Engineer: The target is the HTH-type transcriptional repressor NicS C-terminal domain-containing protein from Succinatimonas hippei.

Target sequence: MTAYDAMLNLVSVNWNYYIKHPELIFLLSSENLMRARHVKDHLTTFLDINKNWEVLTKEIIEKGKKDKTIREDLDPMQINISIAALVIFYITNSSTLSLLYQTDLTSEEEKTNRLQSIMDTIGSWITNENL

Starting minibinder: DPNVTERITNILIQQMLMMLIIFLENSGLEVFKAVENRIKKTKELMGGFMDDEFDEIISILSQEPSEENKKKAIEKIKKLAKEVVKMS

The predicted pose of the binder on its target:
């Protein structure tokens, strides 16, 4: 598996998990509205989970330095935040966006279209322009 | 050799378990059914691994909601989360 493929796999696994289990996103969104009041009581665990995300993303980036399938100057934090933003916004805002665009964004067809759009966005961003 | 998909899934499970602990700690007893359902779905994702630990949590959450059972469930979910971390 190339670093490019691994990065897109990171996108698809995040998408598939959150689309099937949106409760995690709603719990996190609720905490953000409360300025993370309750997460602060579990800060050590929260930080350990984030470190596991960063370690995984760093490993993929280091693999990419060897296989040359992605840019060498990628920031693991920005990768993780950007993937989360693309996935989470769609799920949390699908009701109002469906009204705005007059399309059921929760349909299986539109979910498939969204995942492909996210993969195209991340794939274009992580690809070294000099490949 | 690490399986990227399995590692991602384990991280997401750890995150879900932490948020369920927070949810139980900061909600009324009415959330027992919702938390039970999420633990059942998380058990399915683990493919039979740690079934006994999951079943113990489910058993507690299926009993009459009480502060005592809430505390027991939180303790068991915390132990489960530590074991999932060791597999990562």
């Amino acid at each position: 598996m190339t670093a490019y493929d691994a990065m897109l796999n990171l996108v698809s696994v995040n998408w598939n998990y959150y689309i099937k289990h949106p409760e995690l996103i709603f719990l996190l969104s609720s905490e953000n509205l409360m300025r993370a009041r309750h997460v602060k009581d579990h800060l050590t665990t929260f930080l350990d989970i984030n470190k596991n995300w960063e370690v995984l993303t760093k490993e993929i980036i280091e693999k990419g330095k060897k296989d040359k399938t992605i840019r060498e100057d990628l920031d693991p934090m920005q990768i993780n935040i950007s993937i989360a933003a693309l996935v989470i916004f769609y799920i949390t805002n699908s009701s109002t966006l469906s009204l705005l665009y007059q399309t059921d964004l929760t349909s299986e067809e539109e979910k498939t279209n969204r995942l492909q759009s996210i993969m195209d966005t991340i794939g274009s961003w992580i690809t070294n322009e000099n490949l | 050799d690490p399986n990227v998909t399995e590692r991602i899934t384990n991280i997401l499970i750890q995150q879900m378990l932490m948020m369920l602990i927070i949810f139980l700690e900061n909600s009324g007893l009415e959330v027992f059914k919702a938390v039970e359902n999420r633990i059942k779905k998380t058990k399915e994702l683990m493919g039979g691994f740690m079934d006994d630990e999951f079943d113990e949590i489910i058993s507690i959450l299926s009993q009459e909601p009480s502060e005592e059972n809430k505390k027991k469930a939180i303790e068991k979910i915390k132990k489960l989360a530590k074991e999932v971390v060791k597999m990562s």

Analyst: All structures and binding effects here are computed predictions that only experiments could confirm.

Engineer: What does p.Arg7Leu + p.Leu12Val do to the binder?

Analyst: Predicted affinity is lower, so the starting design remains the parent sequence. In its first helix, Arg7 forms a salt bridge with target Glu59, and Leu12 rests against target Tyr17, Tyr18 and Trp53. Losing the charge and shortening the hydrophobic side chain could both hurt, but the variant cannot be placed reliably enough to tell.

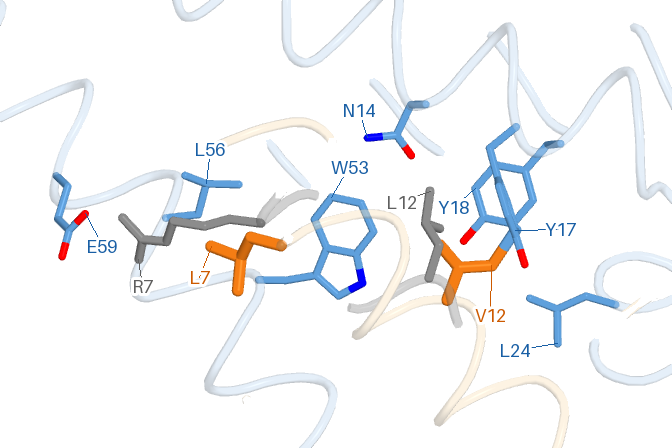
Binder p.Arg7Leu + p.Leu12Val, with old side chains gray, new ones orange, and target residues including Tyr17, Trp53 and Glu59 blue. Each close-up shows one of several predicted models, with close polar atoms joined by dashes; the text goes by what most predictions agree on, which may be fewer bonds.

Engineer: What about p.Leu45Asp, in the second helix?

Analyst: It gives a large predicted gain and becomes the parent sequence. Leucine lies against target Tyr17 and His21. Aspartate gives up the tyrosine contact but hydrogen-bonds to that histidine and forms a salt bridge with target Lys20, suggesting that this patch prefers an acidic partner. Binder Leu12 also picks up target Asn14.

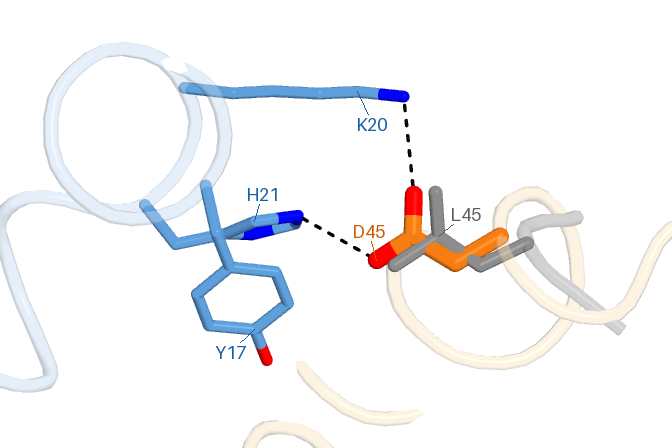
Binder p.Leu45Asp beside target Tyr17, Lys20 and His21.

Engineer: How does p.Leu12Asp + p.Glu25Gln compare?

Analyst: Computed binding goes down, and neither mutation is kept. Binder position 12 retains target Tyr17 and Trp53 but loses Asn14 and Tyr18, while position 25 hydrogen-bonds to target His42 either way. The likelier cost is placing a charge among aromatic rings, where it is partly cut off from water.

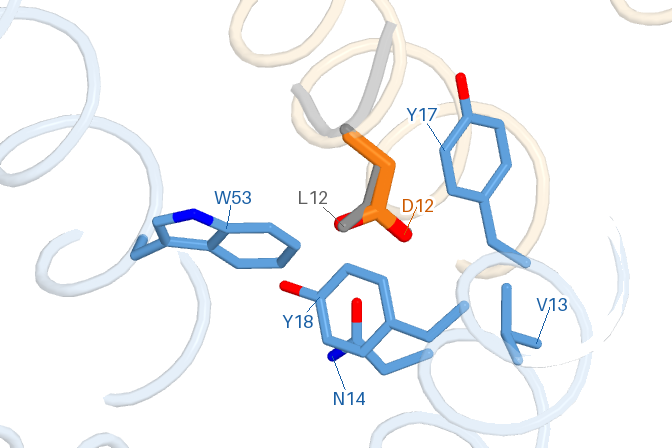
Binder p.Leu12Asp with target Asn14, Tyr17, Tyr18 and Trp53.

Engineer: And p.Arg7His + p.Asn26His?

Analyst: Predicted affinity is about level, so the parent sequence stays. Binder His7 loses the salt bridge to target Glu59 and only grazes target Leu56. Binder His26 still meets target His38, without asparagine's hydrogen bond. Neither polar link appears essential.

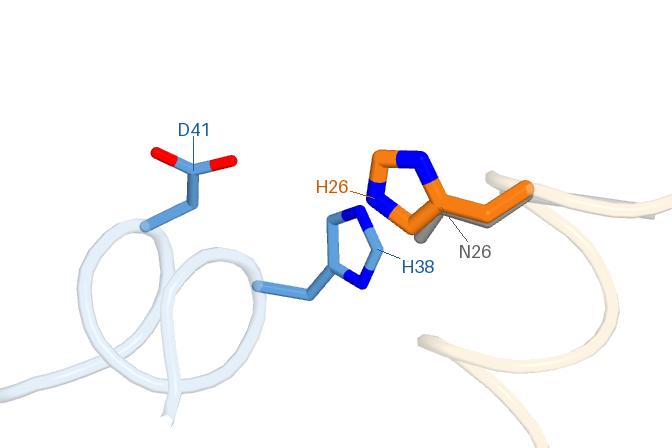
Binder p.Asn26His near target His38 and Asp41.

Engineer: What happens with p.Arg7Ala + p.Leu12Val?

Analyst: There is a large predicted loss, and the pair is dropped. No dependable bound arrangement emerges, so the fate of the contacts with target Glu59 and the aromatic patch is unknown. Since histidine is tolerated at binder position 7, suspicion falls on Val12, though no trial isolates it.

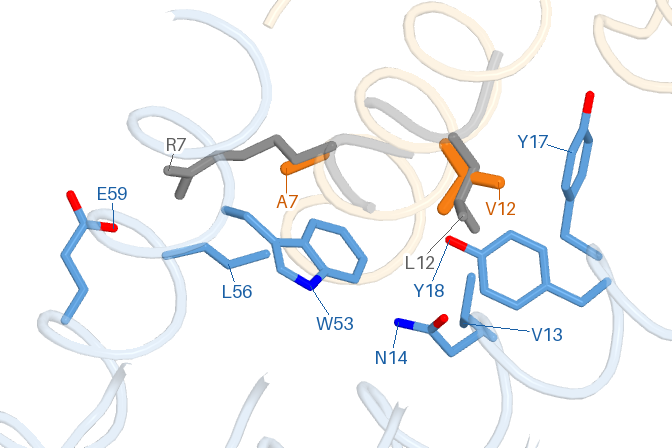
Binder p.Arg7Ala + p.Leu12Val with target Tyr17, Tyr18, Trp53 and Glu59.

Engineer: How does p.Val4Trp + p.Met18Leu fare?

Analyst: Computed binding hardly moves, and the parent sequence stands. Binder Trp4 reaches target Met1, Leu56, Glu59 and Ile60, where valine makes little contact. Binder Leu18 meets the same target residues as methionine: His42, Thr45, Phe46 and Ile49. Binder Asn26 loses its hydrogen bond to target His38, but the contacts do not clearly explain why the added packing brings nothing.

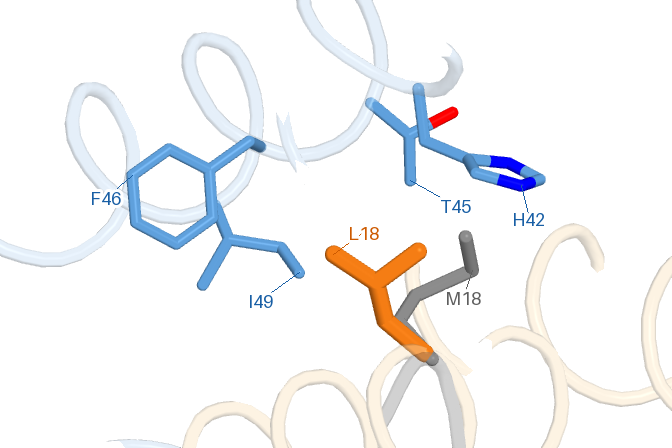
Binder p.Met18Leu against target His42, Thr45, Phe46 and Ile49.

Engineer: What of p.Ile13Val + p.Met18Phe?

Analyst: The modelled interface improves, and both mutations enter the parent sequence. Binder Phe18 keeps methionine's partners and adds target Val39, while position 13 only skims target Tyr17 before and after. The ring may fill its site better, although its effect is not separated. Elsewhere, binder Leu12 gains target Val13, and binder Ile8 and Ile22 lose target Leu56 and Val39, respectively.

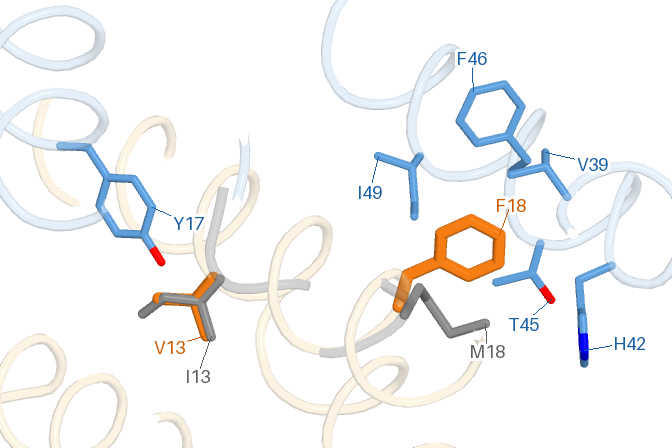
Binder p.Ile13Val + p.Met18Phe with target Tyr17, Val39, His42, Phe46 and Ile49.

Engineer: What does p.Gln15Val + p.Arg38His give?

Analyst: There is no clear predicted change, so neither is adopted. Binder Val15 keeps target Leu24 but loses Ile49 and Trp53, including the hydrogen bond to the tryptophan. In the second helix, binder His38 touches target Glu23 without arginine's salt bridge. New packing by binder Ile8, Met16 and Ile22 may compensate.

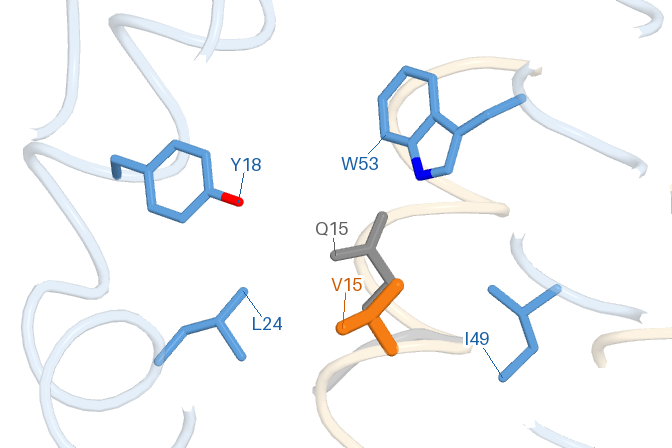
Binder p.Gln15Val near target Leu24, Ile49 and Trp53.

Engineer: And p.Asp1Leu + p.Val4Leu, at the binder's amino terminus?

Analyst: Predicted affinity is higher, making this the parent sequence. Binder position 1, in a loop, trades target Met1 for Glu59, Ile60 and Lys63. Position 4 goes from brushing target Asn9 to sitting against Ala6, Asn9 and Leu56. The leucines plausibly extend the buried nonpolar surface, but their individual shares are unknown.

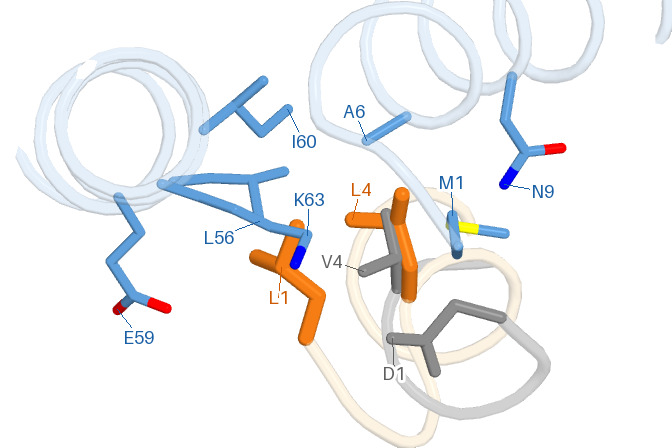
Binder p.Asp1Leu + p.Val4Leu with target Ala6, Asn9, Leu56, Glu59, Ile60 and Lys63.

Engineer: What is the result of p.Ile22Ala + p.Lys78Tyr?

Analyst: The modelled interface deteriorates, so both are set aside. Binder Ile22 leans on target His38 and His42, whereas alanine scarcely reaches His38. Binder Phe18 also loses target Val39. Position 78, in the binder's fourth helix, is peripheral with either side chain, so the lost bulk at 22 is the more plausible cause.

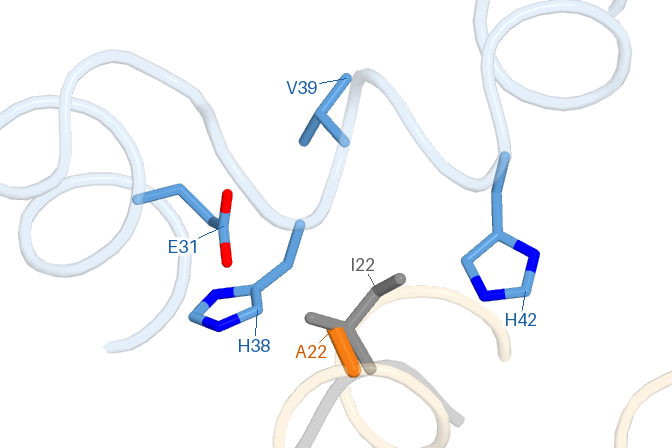
Binder p.Ile22Ala beside target His38, Val39 and His42.

Engineer: How about p.Leu12Pro + p.Gln15Leu?

Analyst: Computed binding goes down sharply, and the parent sequence is retained. Binder Pro12 keeps only target Tyr17. Binder Leu15 gains target Phe46 but loses the Trp53 hydrogen bond, and binder Thr5 loses target Asn9 and Val13. Proline cannot donate a backbone hydrogen bond and may distort the first helix, though both mutations could contribute.

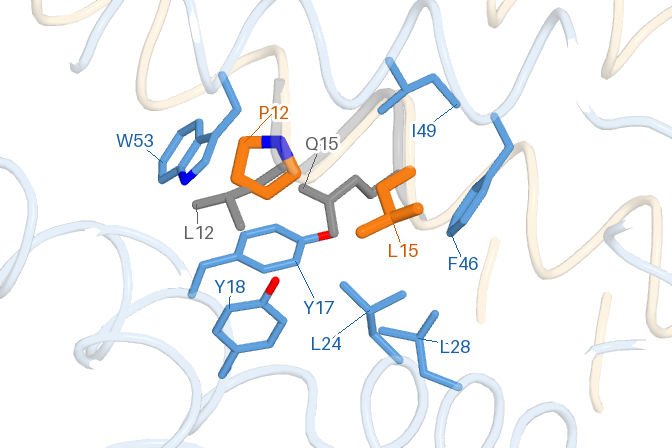
Binder p.Leu12Pro + p.Gln15Leu with target Tyr17, Leu24, Phe46 and Trp53.

Engineer: What does the trial with p.Leu4Val + p.Thr9Leu show?

Analyst: Predicted affinity is much the same, and nothing carries forward. Binder Val4 touches only target Met1, giving up leucine's partners. Binder Leu9 settles against target Tyr17, where threonine merely grazes target Val13. A loss at one position may balance a gain at the other.

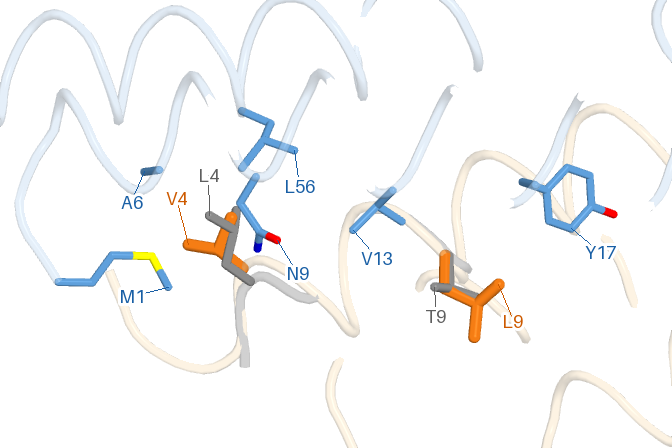
Binder p.Leu4Val + p.Thr9Leu near target Met1, Ala6, Val13, Tyr17 and Leu56.

Engineer: And p.Gln14Glu + p.Arg38Ile?

Analyst: Computed binding holds steady, leaving the parent sequence in place. Like glutamine, binder Glu14 contacts target Ile49 and hydrogen-bonds to target Asn52. Binder Ile38 stays against target Glu23 without the salt bridge, again suggesting that this charge pair is dispensable.

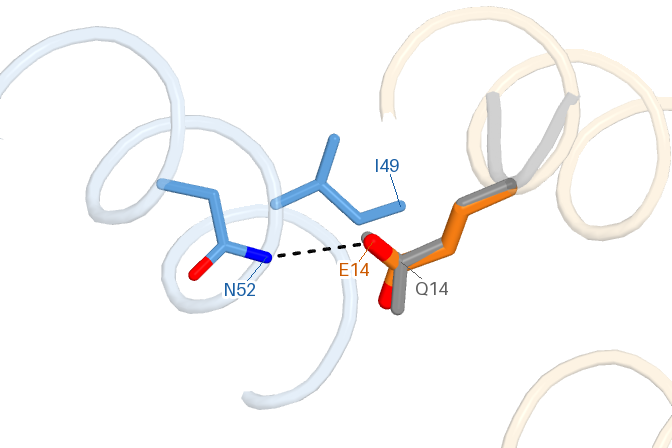
Binder p.Gln14Glu beside target Ile49 and Asn52.

Engineer: What follows from p.Thr5Ser + p.Asp45Leu?

Analyst: Predicted affinity is far lower, and the pair is discarded. Binder Leu45 regains target Tyr17 but forfeits the salt bridge to Lys20 and the hydrogen bond to His21. Binder Ser5 loses threonine's hydrogen bond to target Asn9 and most contact with Val13. The earlier single mutation at 45 implicates the missing acid, although serine may add to the cost.

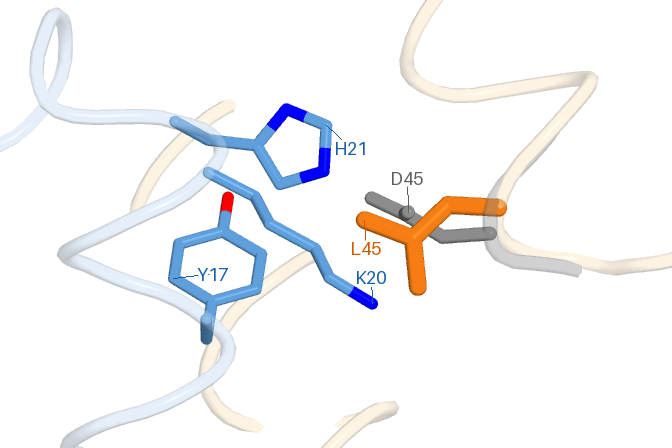
Binder p.Asp45Leu with target Tyr17, Lys20 and His21.

Engineer: How does p.Arg38Ile + p.Asp45Glu turn out?

Analyst: It brings a predicted gain and becomes the parent sequence. Binder Glu45 keeps aspartate's links to target Lys20 and His21, and its longer side chain also reaches Tyr17. Binder Ile38 loses the salt bridge to target Glu23, but binder Lys41 forms one instead and hydrogen-bonds to the backbone of target Lys20. Ile38 appears earlier in a neutral pair, which points toward glutamate without isolating it.

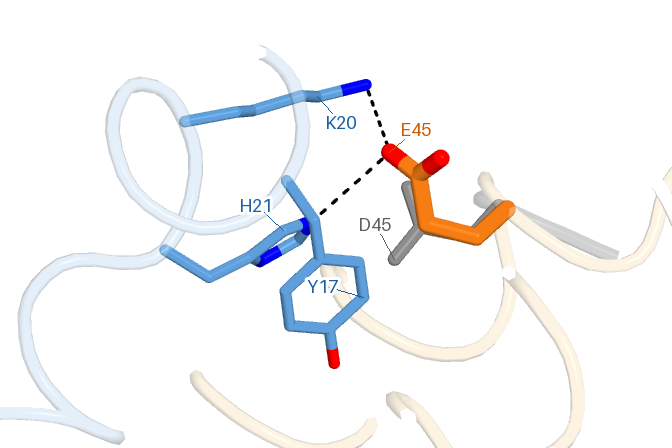
Binder p.Asp45Glu against target Tyr17, Lys20 and His21.

Engineer: What about p.Met19Phe?

Analyst: Computed binding is essentially unchanged, so methionine stays. Binder Phe19 keeps target Leu24, Leu27, Leu28 and Glu31 and adds Val39 and Phe46. The contacts do not explain why this wider reach yields no benefit.

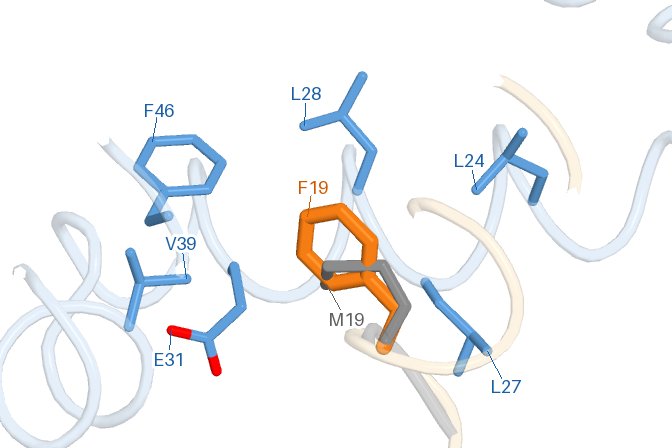
Binder p.Met19Phe among target Leu24, Leu27, Leu28, Glu31, Val39 and Phe46.

Engineer: Which design comes out best overall?

Analyst: The one carrying p.Asp1Leu + p.Val4Leu + p.Ile13Val + p.Met18Phe + p.Arg38Ile + p.Leu45Glu relative to the start. Its predicted binding is far better, and its interface is modelled with confidence.

Final sequence: LPNLTERITNILVQQMLFMLIIFLENSGLEVFKAVENIIKKTKEEMGGFMDDEFDEIISILSQEPSEENKKKAIEKIKKLAKEVVKMS

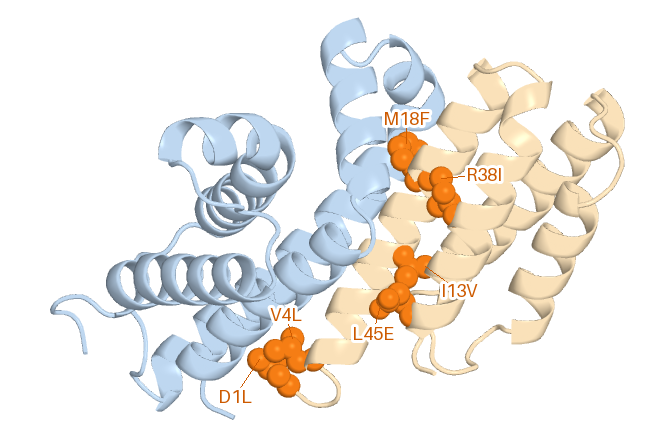
The final complex, with the target pale blue, the binder pale orange and side chains that differ from the start as orange spheres.

Engineer: What does this target want from a binder?

Analyst: Most clearly, the predictions favor an acid at binder position 45, facing target Lys20 and His21, with glutamate in the best combination. They also favor a long hydrophobic face on the first helix. That means leucines at binder positions 1 and 4 near target Ile60 and Leu56, leucine at 12 against target Tyr17, Tyr18 and Trp53, phenylalanine at 18 by target Val39 and Phe46, and isoleucine at 22 beside target His38 and His42. Most of these preferences are inferred from paired mutations.

The salt bridges from binder positions 7 and 38 appear negotiable, and extra bulk at 19 brings no computed advantage. The predictions argue against leucine at 45, alanine at 22, and valine, aspartate or proline at 12.